# Nanobody design against an Ectocarpus COX assembly protein

The target is the COX assembly mitochondrial protein from Ectocarpus.

Target sequence, possibly one domain of the protein: MATLKDGGRNDRLSWSKRAEHRLREELKEIALKRCDDSVAKFAACAREKGMLVVFSCREQNALMNSCLNQHTNEESFDRYKFEREIELHRETQAAKSPSG

Starting nanobody, numbered sequentially along the chain: QVQLVESGGGLVQAGDSLRLSCAASGRTFSIVIMAWFRQAPGKEREFVAAILWGSGSTYYADSVRGRFTISKDNAKNTVNLRMNSLKSEDTAIYYCAALVKDYDYDSEEDDDYDYWGQGTQVTVSS

Here is the predicted structure of the unmutated complex.
Amino acid sequence: MATLKDGGRNDRLSWSKRAEHRLREELKEIALKRCDDSVAKFAACAREKGMLVVFSCREQNALMNSCLNQHTNEESFDRYKFEREIELHRETQAAKSPSG
Amino acid sequence: QVQLVESGGGLVQAGDSLRLSCAASGRTFSIVIMAWFRQAPGKEREFVAAILWGSGSTYYADSVRGRFTISKDNAKNTVNLRMNSLKSEDTAIYYCAALVKDYDYDSEEDDDYDYWGQGTQVTVSS
């Protein structure tokens, strides 16, 4: 469960370790979808070589990992956490709003 | 760290159907691809089918296209291989394999690992 914490100036949300693990899992799923083309190219190489072995498809593996790392690195994770803070804040505000 | 457990192998007649299952456990959110490979006596291990964990797109060896179907169950982290119209040349040990991108901060993280099950025997008698 995410909680607000006075850690940075205007970025005060502090995520529990359990919540961070869930957010990393969510980000991984997003990254897999964004990198599907490079994953597909690795799968095609593995199909042709008859092995699911990194050593046999090094170039395809390197391209796949580059894409996945680009979308799952700490900068991407920090950005994702911030986006989820905004969404959580918006949901909290909506729940308290008198609606017409 | 991913563990793979295959099940469903056995002895069947040519023309029969058989369903293999592979259950993944551990840090399964790190799975990128799951696949089936097989190895017949005296032959090299060969690719059978793969499924991309993100999109669900599937790939097949030419020798099994149209007869075998790979599918996944996201809720159970399970991959299935439905094998129809089995032939004697399908006789082999079938291995479940996973390509995993490890995000474990306590290890040498960012390394990819290919994990393999112990294999399950499929024997097709004519």
């Amino acid at each position: 469960m995410a909680t607000l914490k006075d850690g940075g100036r205007n970025d005060r949300l502090s995520w529990s370790k359990r919540a961070e693990h869930r957010l990393r899992e969510e980000l991984k799923e997003i990254a897999l979808k964004r990198c599907d083309d490079s994953v597909a190219k690795f799968a095609a190489c593995a199909r042709e070589k008859g092995m699911l072995v990194v050593f046999s498809c090094r170039e395809q593996n390197a391209l796949m990992n580059s894409c996945l790392n680009q979308h799952t690195n700490e900068e991407s994770f920090d950005r994702y956490k911030f986006e989820r803070e905004i969404e959580l804040h918006r949901e909290t505000q909506a729940a308290k709003s008198p609606s017409g | 760290q991913v563990q793979l457990v295959e099940s469903g192998g056995g002895l069947v007649q040519a023309g029969d159907s058989l369903r293999l299952s592979c259950a993944a456990s551990g840090r399964t959110f790190s799975i990128v691809i799951m696949a089936w490979f097989r190895q017949a006596p005296g032959k090299e291990r060969e690719f059978v089918a793969a499924i991309l964990w993100g999109s669900g797109s599937t790939y097949y060896a030419d020798s099994v296209r149209g007869r075998f179907t790979i599918s996944k169950d996201n809720a159970k982290n399970t991959v299935n291989l439905r094998m129809n119209s089995l032939k004697s040349e399908d006789t082999a040990i079938y291995y479940c394999a996973a390509l995993v991108k490890d995000y474990d901060y306590d290890s040498e993280e960012d390394d990819d690992y290919d994990y393999w099950g112990q294999g399950t025997q499929v024997t097709v008698s004519s």

All structures and binding effects described here are computed, not measured.

Step 1. S55D/D112L is expected to reduce affinity relative to the starting design, which remains the baseline. Originally, Ser55 in CDR2 hydrogen-bonds to target Asp36, and Asp112 in CDR3 to target Asn65. The variant cannot be placed on the target with confidence. An aspartate at 55 could be repelled by Asp36, and a leucine side chain at 112 cannot hydrogen-bond, but the two effects are not separated here.

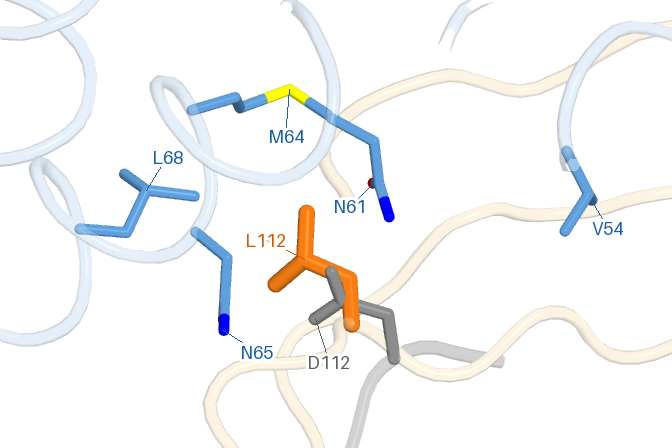
D112L near target Asn61, Met64 and Asn65, with the old side chain in gray, the new one in orange and target residues in blue. The close-ups each come from a single predicted structure, whose polar contacts are dashed; the text goes by what most predictions agree on, which may be fewer bonds.

Step 2. G54L/S55L scores level with the baseline and is not kept. In the baseline, CDR2 Gly54 only grazes target Leu32 and Lys33, while Ser55 bonds to target Asp36. The variant docks differently: both leucines lie against target Tyr80 and Glu83 and form backbone hydrogen bonds to Glu83, and Leu55 also reaches Arg84 and Glu87. The tie therefore says little about how leucines suit the original site.

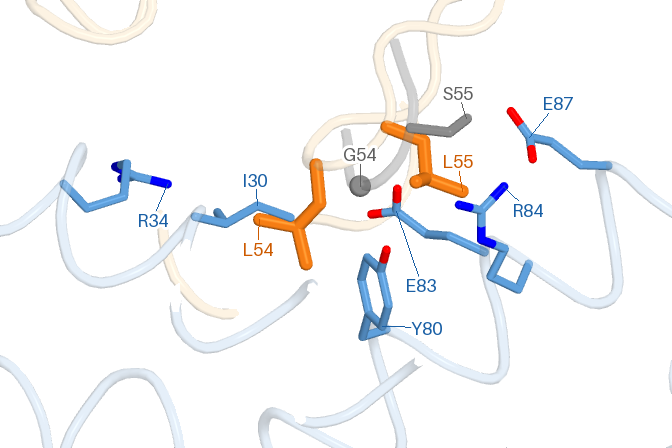
G54L/S55L near target Tyr80, Glu83, Arg84 and Glu87, with the old binder superimposed on the new pose.

Step 3. With G54R, predicted affinity decreases. The glycine makes only marginal contact with target Leu32 and Lys33, and the arginine variant has no reliable docking position. A long, positive side chain may be hard to accommodate near Lys33, or the loop may need the backbone freedom of glycine.

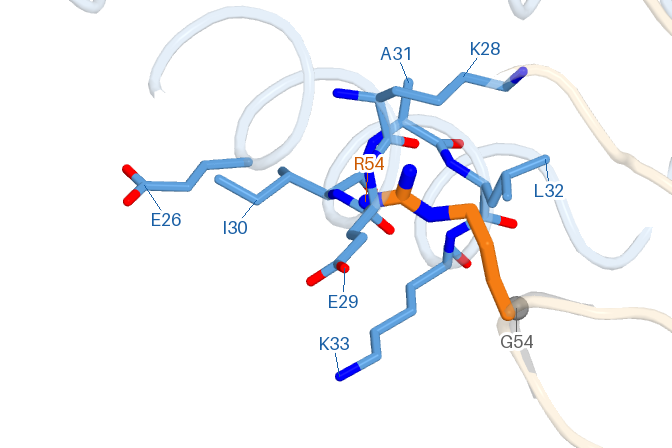
G54R superimposed on the earlier pose, near target Lys28, Glu29, Leu32 and Lys33.

Step 4. L52E/L99I is less likely to bind, by the model. Binder Leu52 in CDR2 normally covers target Val39 and Ala40, and Leu99 in CDR3 rests against target Phe42 and Met64. No dependable complex emerges for the variant. Glutamate brings a charge to a nonpolar patch and isoleucine moves the side-chain branch closer to the backbone, so either could be responsible.

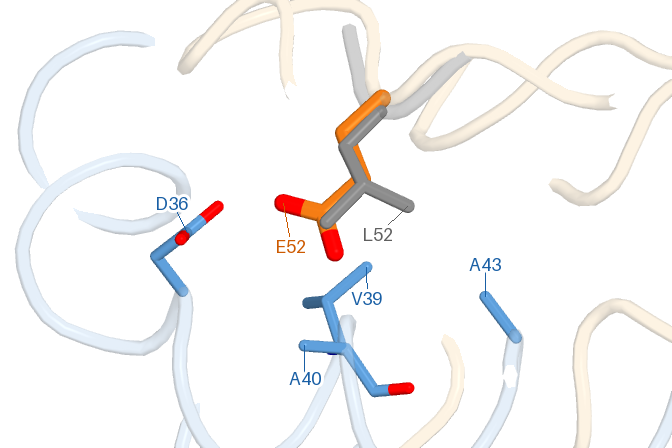
L52E superimposed on the earlier pose, near target Asp36, Val39, Ala40 and Ala43.

Step 5. L52M scores below the baseline. The fit of leucine against target Val39 and Ala40 gives way to an uncertain pose. Since methionine is also nonpolar and similar in size, this single mutation suggests that the patch favors the branched shape of leucine as well as its hydrophobicity.

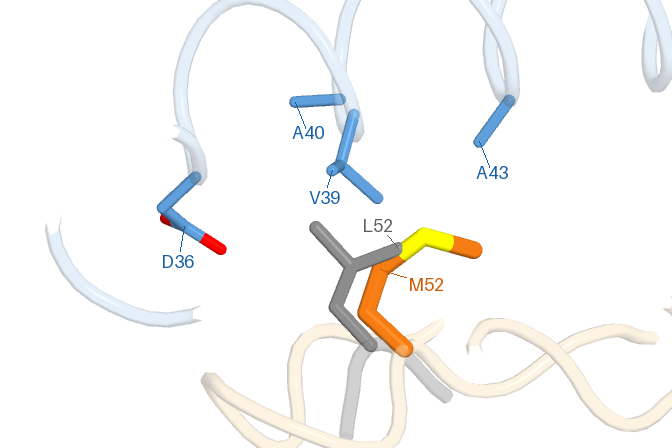
L52M near target Asp36, Val39, Ala40 and Ala43.

Step 6. V32I is predicted to bind much more tightly and becomes the baseline. Val32 in CDR1 sits against target Leu32 and Val39. Isoleucine keeps those contacts and extends to target Met64, while binder Asp112 gains a hydrogen bond to target Asn61. The extra carbon probably fills a hydrophobic gap between the target's helices while preserving the branching of valine.

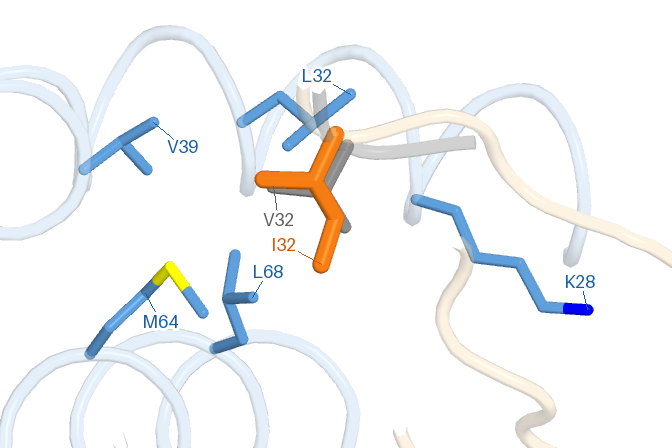
V32I among target Lys28, Leu32, Val39, Met64 and Leu68.

Step 7. T28H/F29G is expected to enhance affinity, and both CDR1 mutations are carried forward. Binder Thr28 has no consistent contact with the target, and Phe29 by now only brushes target Glu25. Neither His28 nor Gly29 makes a lasting contact, so the interface does not explain the gain. A change in loop shape is possible, and neither mutation can be credited alone.

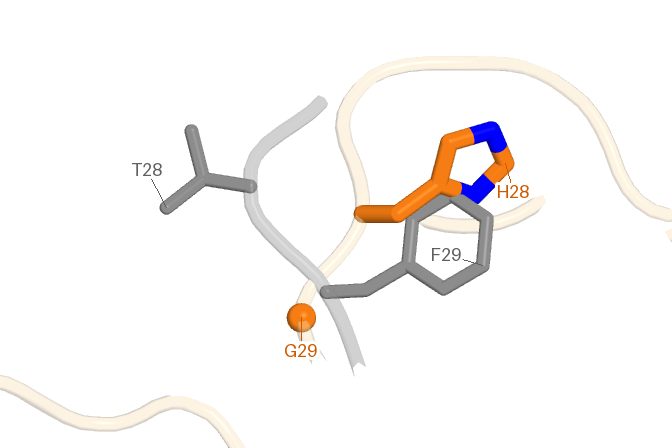
T28H/F29G with the old binder superimposed on the new pose and no target residue near enough to be drawn.

Step 8. For L52D/Y105I, predicted affinity decreases sharply. The baseline has binder Leu52 on target Val39 and Ala40, and CDR3 Tyr105 against target Arg24. The variant finds no well-defined position. Aspartate is a poor chemical match for the nonpolar patch, particularly with target Asp36 nearby, but losing the tyrosine ring may also contribute.

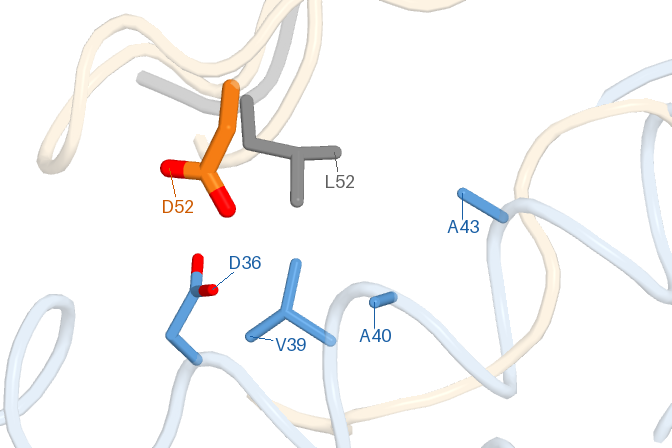
L52D superimposed on the earlier pose, near target Asp36, Val39, Ala40 and Ala43.

Step 9. S30I/D114E scores far below the baseline. In CDR1, Ser30 just reaches target Lys28, whereas Ile30 lies against both Lys28 and Leu32. In CDR3, Asp114 contacts target Leu52 and Val53; the longer glutamate shifts to Met51 and Leu52 and hydrogen-bonds to the backbone of that leucine. Binder Leu99 loses touch with target Met64. The new contacts may come at the cost of central packing, though it is unclear which mutation causes this.

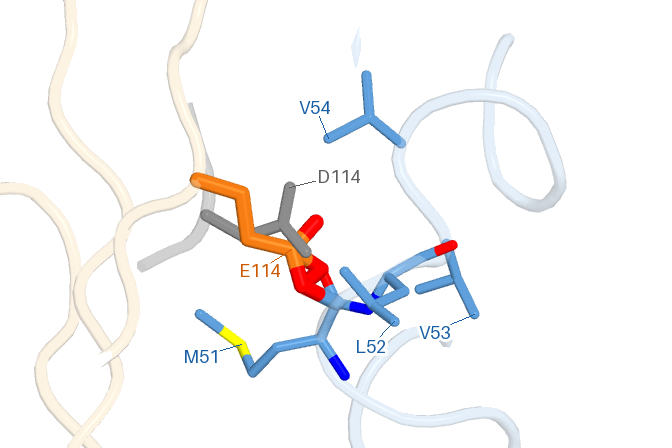
D114E beside target Met51, Leu52, Val53 and Val54.

Step 10. Y103P is predicted to bind far more weakly. Tyr103 in CDR3 rests against target Lys28 and Thr72, and with proline the model no longer settles on a pose. Proline removes the broad aromatic surface and also constrains the backbone, so both the contact and the loop's shape may suffer.

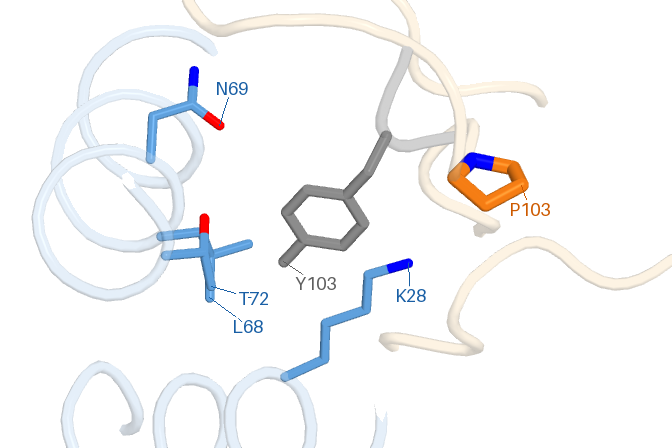
Y103P near target Lys28, Leu68, Asn69 and Thr72.

Step 11. S30E is expected to reduce affinity. In place of serine's faint contact with target Lys28, glutamate lies against Lys28 and Leu32, but no salt bridge to the lysine appears. Ile30 reached the same residues in step 9, also without a net benefit. Although the contacts do not explain the loss, both results would fit a preference for a small side chain here.

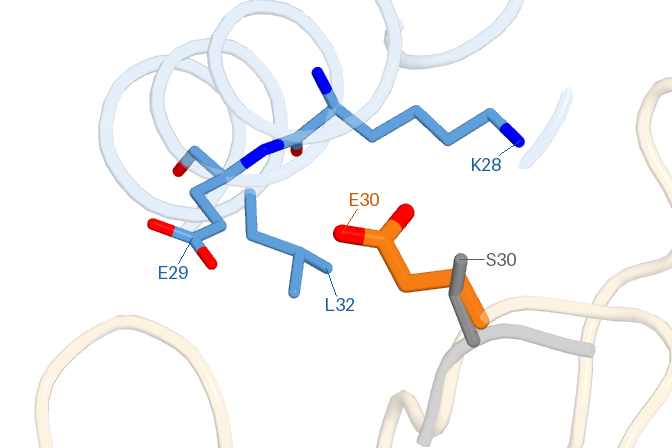
S30E near target Lys28, Glu29 and Leu32.

Step 12. I32M makes the design much less likely to bind, by the model. Methionine retains the contacts of isoleucine with target Leu32 and Met64 but gives up Val39. Both valine and isoleucine branch next to the backbone and both touch Val39, which suggests that an unbranched, flexible chain leaves that side of the pocket poorly filled.

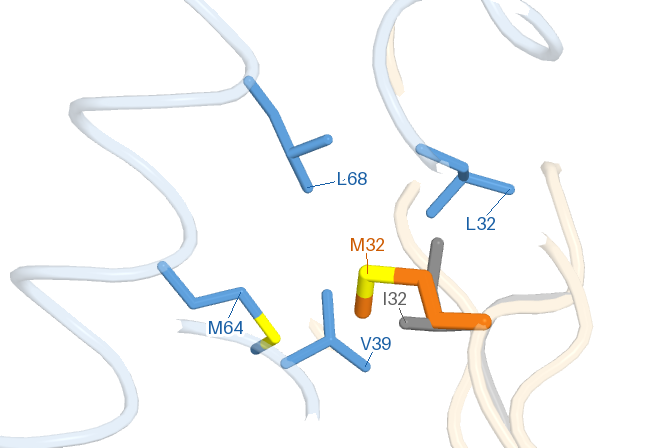
I32M among target Leu32, Val39, Met64 and Leu68.

Step 13. S55R leaves predicted affinity about unchanged and is not adopted. Ser55 touches target Asp36 and hydrogen-bonds to it. Arginine lies along target Lys33 and Asp36, bonds to the backbone of Lys33, and keeps a backbone hydrogen bond with Asp36. Despite the opposite charges, no salt bridge is seen. The cost of ordering a long side chain may cancel the added contact.

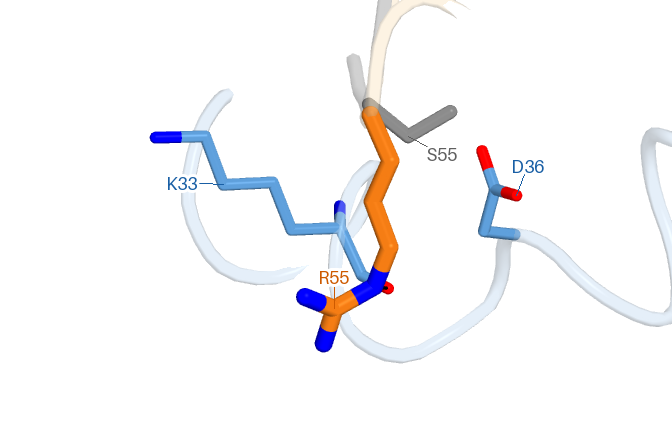
S55R beside target Lys33 and Asp36.

Step 14. L52G/D112L scores below the baseline. Glycine at binder position 52 keeps only a trace of contact with target Val39 and none with Ala40. Leu112 rests against target Asn61 and Asn65, where aspartate made hydrogen bonds. Binder Tyr59 gains contact with target Ala40 and Ala43, but Ile32 loses Met64. Stripping the side chain from position 52 is a plausible cause, and Leu112 has again been tested only alongside another mutation.

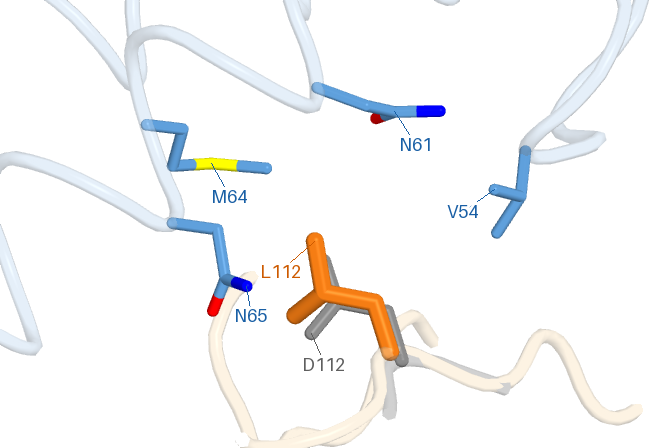
D112L near target Val54, Asn61, Met64 and Asn65.

Step 15. Y103N brings a large decrease in predicted affinity. Asparagine makes no steady contact in place of the tyrosine's packing against target Lys28 and Thr72, and binder Asp106 comes close to the like-charged target Glu74. Asparagine does not impose proline's backbone constraint, so this and step 10 together point to the tyrosine side chain itself as important.

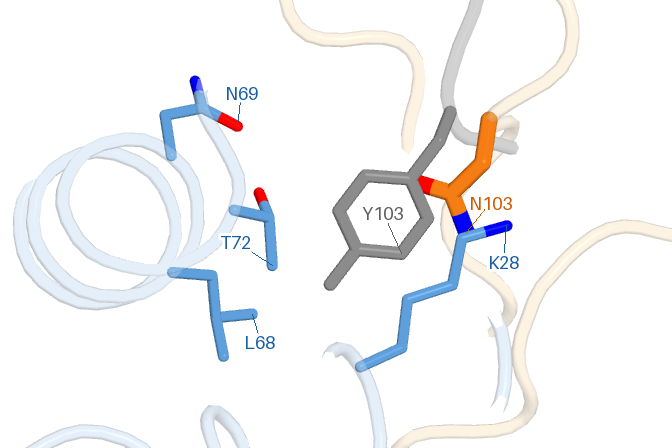
Y103N near target Lys28, Leu68, Asn69 and Thr72.

Step 16. D112I is predicted to bind more tightly and is taken as the new baseline. The aspartate's hydrogen bonds to target Asn61 and Asn65 are traded for packing against Met64 and Asn65. Elsewhere, framework Asp62 forms a salt bridge with target Arg47, binder Asp114 bonds to the backbone of target Val54, and framework Trp116 meets target Leu52, while binder Ile33 loses target Phe42. The gain may come from removing a charge beside nonpolar surface, from this wider resettling, or from both.

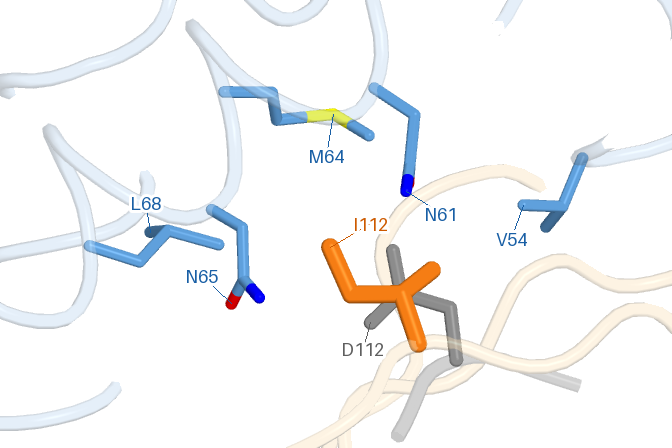
D112I near target Val54, Asn61, Met64, Asn65 and Leu68.

Step 17. L52V/I112P is expected to reduce affinity substantially. The shorter valine holds target Val39 but no longer reaches Ala40. Proline keeps the contacts of Ile112 with target Met64 and Asn65 and adds Asn61. Binder Ile33 regains target Phe42 and Tyr59 touches Ala43, but Ala97 and Trp116 both lose target Leu52. Thinner coverage by CDR2 or a more constrained CDR3 could each account for the result.

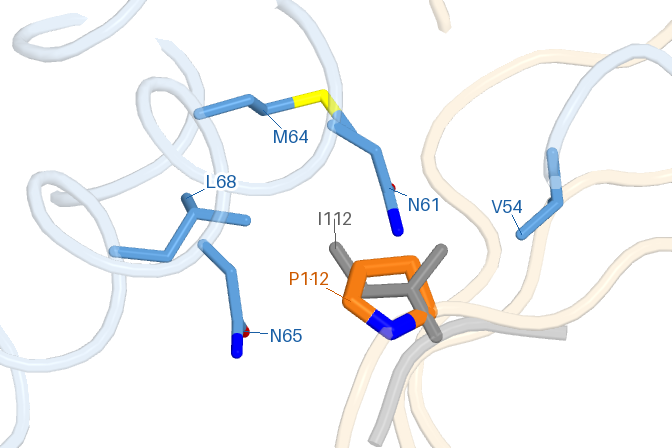
I112P near target Val54, Asn61, Met64, Asn65 and Leu68.

Step 18. I31Y/D114K scores well below the baseline, a large drop. CDR1 position 31 only skims target Leu32, whether it is isoleucine or tyrosine. Asp114 touches target Val53 and bonds to the backbone of Val54, whereas lysine hardly reaches Val53 and loses the bond. Binder Tyr59 gains target Arg47 and Tyr103 gains Leu68, but Ile33, Ala97 and Leu99 lose target Val39, Leu52 and Met64, respectively. Lysine cannot accept a hydrogen bond as aspartate does, which may loosen the interface, though the tyrosine's share is unknown.

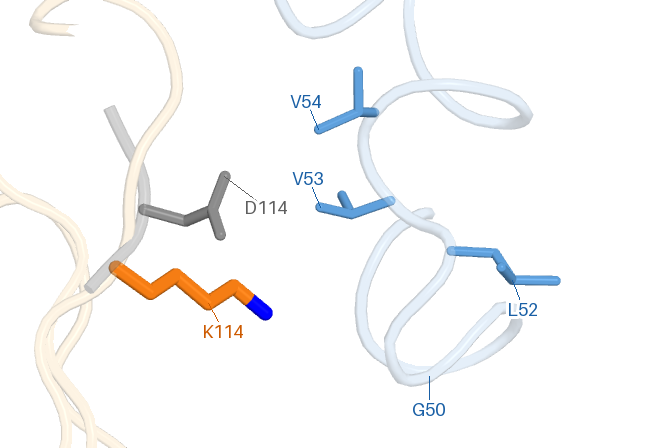
D114K near target Gly50, Leu52, Val53 and Val54.

Step 19. With I112N, predicted affinity holds roughly steady, and Ile112 is retained. Asparagine leaves target Met64 and Asn65 to touch and hydrogen-bond to Asn61. Binder Ile33 recovers target Phe42 and Trp116 gains target Met51, while the salt bridge from Asp62 to target Arg47 disappears. A neutral polar residue thus does about as well as a nonpolar one, suggesting that step 16 may owe more to shedding the charge than to hydrophobic packing.

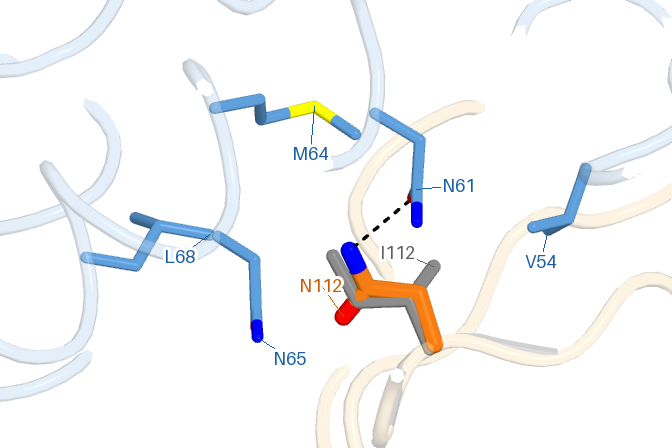
I112N near target Val54, Asn61, Met64, Asn65 and Leu68.

The best design overall is the one from step 16, carrying T28H/F29G/V32I/D112I. It is predicted to bind far more tightly than the starting nanobody, and its interface is modelled with confidence.

Final sequence: QVQLVESGGGLVQAGDSLRLSCAASGRHGSIIIMAWFRQAPGKEREFVAAILWGSGSTYYADSVRGRFTISKDNAKNTVNLRMNSLKSEDTAIYYCAALVKDYDYDSEEDDIYDYWGQGTQVTVSS

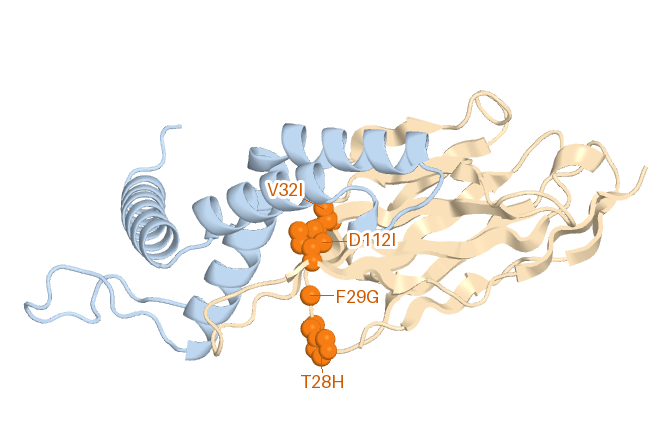
The final complex, with the target in pale blue, the binder in pale orange and the side chains that differ from the start as orange spheres.

Against this target, the predictions favor branched nonpolar side chains on the helical face. In the final model, binder Ile32 meets target Leu32, Val39 and Leu68; Ile33 meets Val39 and Ala43; binder Leu52 covers Val39 and Ala40; and Leu99 meets Phe42 and Met64. Shape appears to matter, since isoleucine scores far above valine or methionine at 32, and every variant replacing binder Leu52 scores lower, though only methionine was tested alone. At 103, tyrosine against target Lys28 and Thr72 is strongly favored.

The target's loop from Gly50 to Val54 is held by binder Phe37, Ala97 and Trp116, which all touch target Leu52, and by Asp114, which bonds to the backbone of Val54. Binder Phe47, Tyr60 and Asp62 engage target Arg47, and Lys101 hydrogen-bonds to target Asn65 and Asn69. Most of these positions were never varied, so their roles rest on the modelled structure.

There is more freedom at 112, where neutral isoleucine and asparagine score alike, and at 55, where serine and arginine both hydrogen-bond with target Asp36. The predictions argue against methionine at 32 or 52, proline or asparagine at 103, arginine at 54 and glutamate at 30. On the weaker evidence of paired mutations, they also disfavor acidic or small residues at 52, aspartate at 55, and replacing Asp114 with a longer side chain.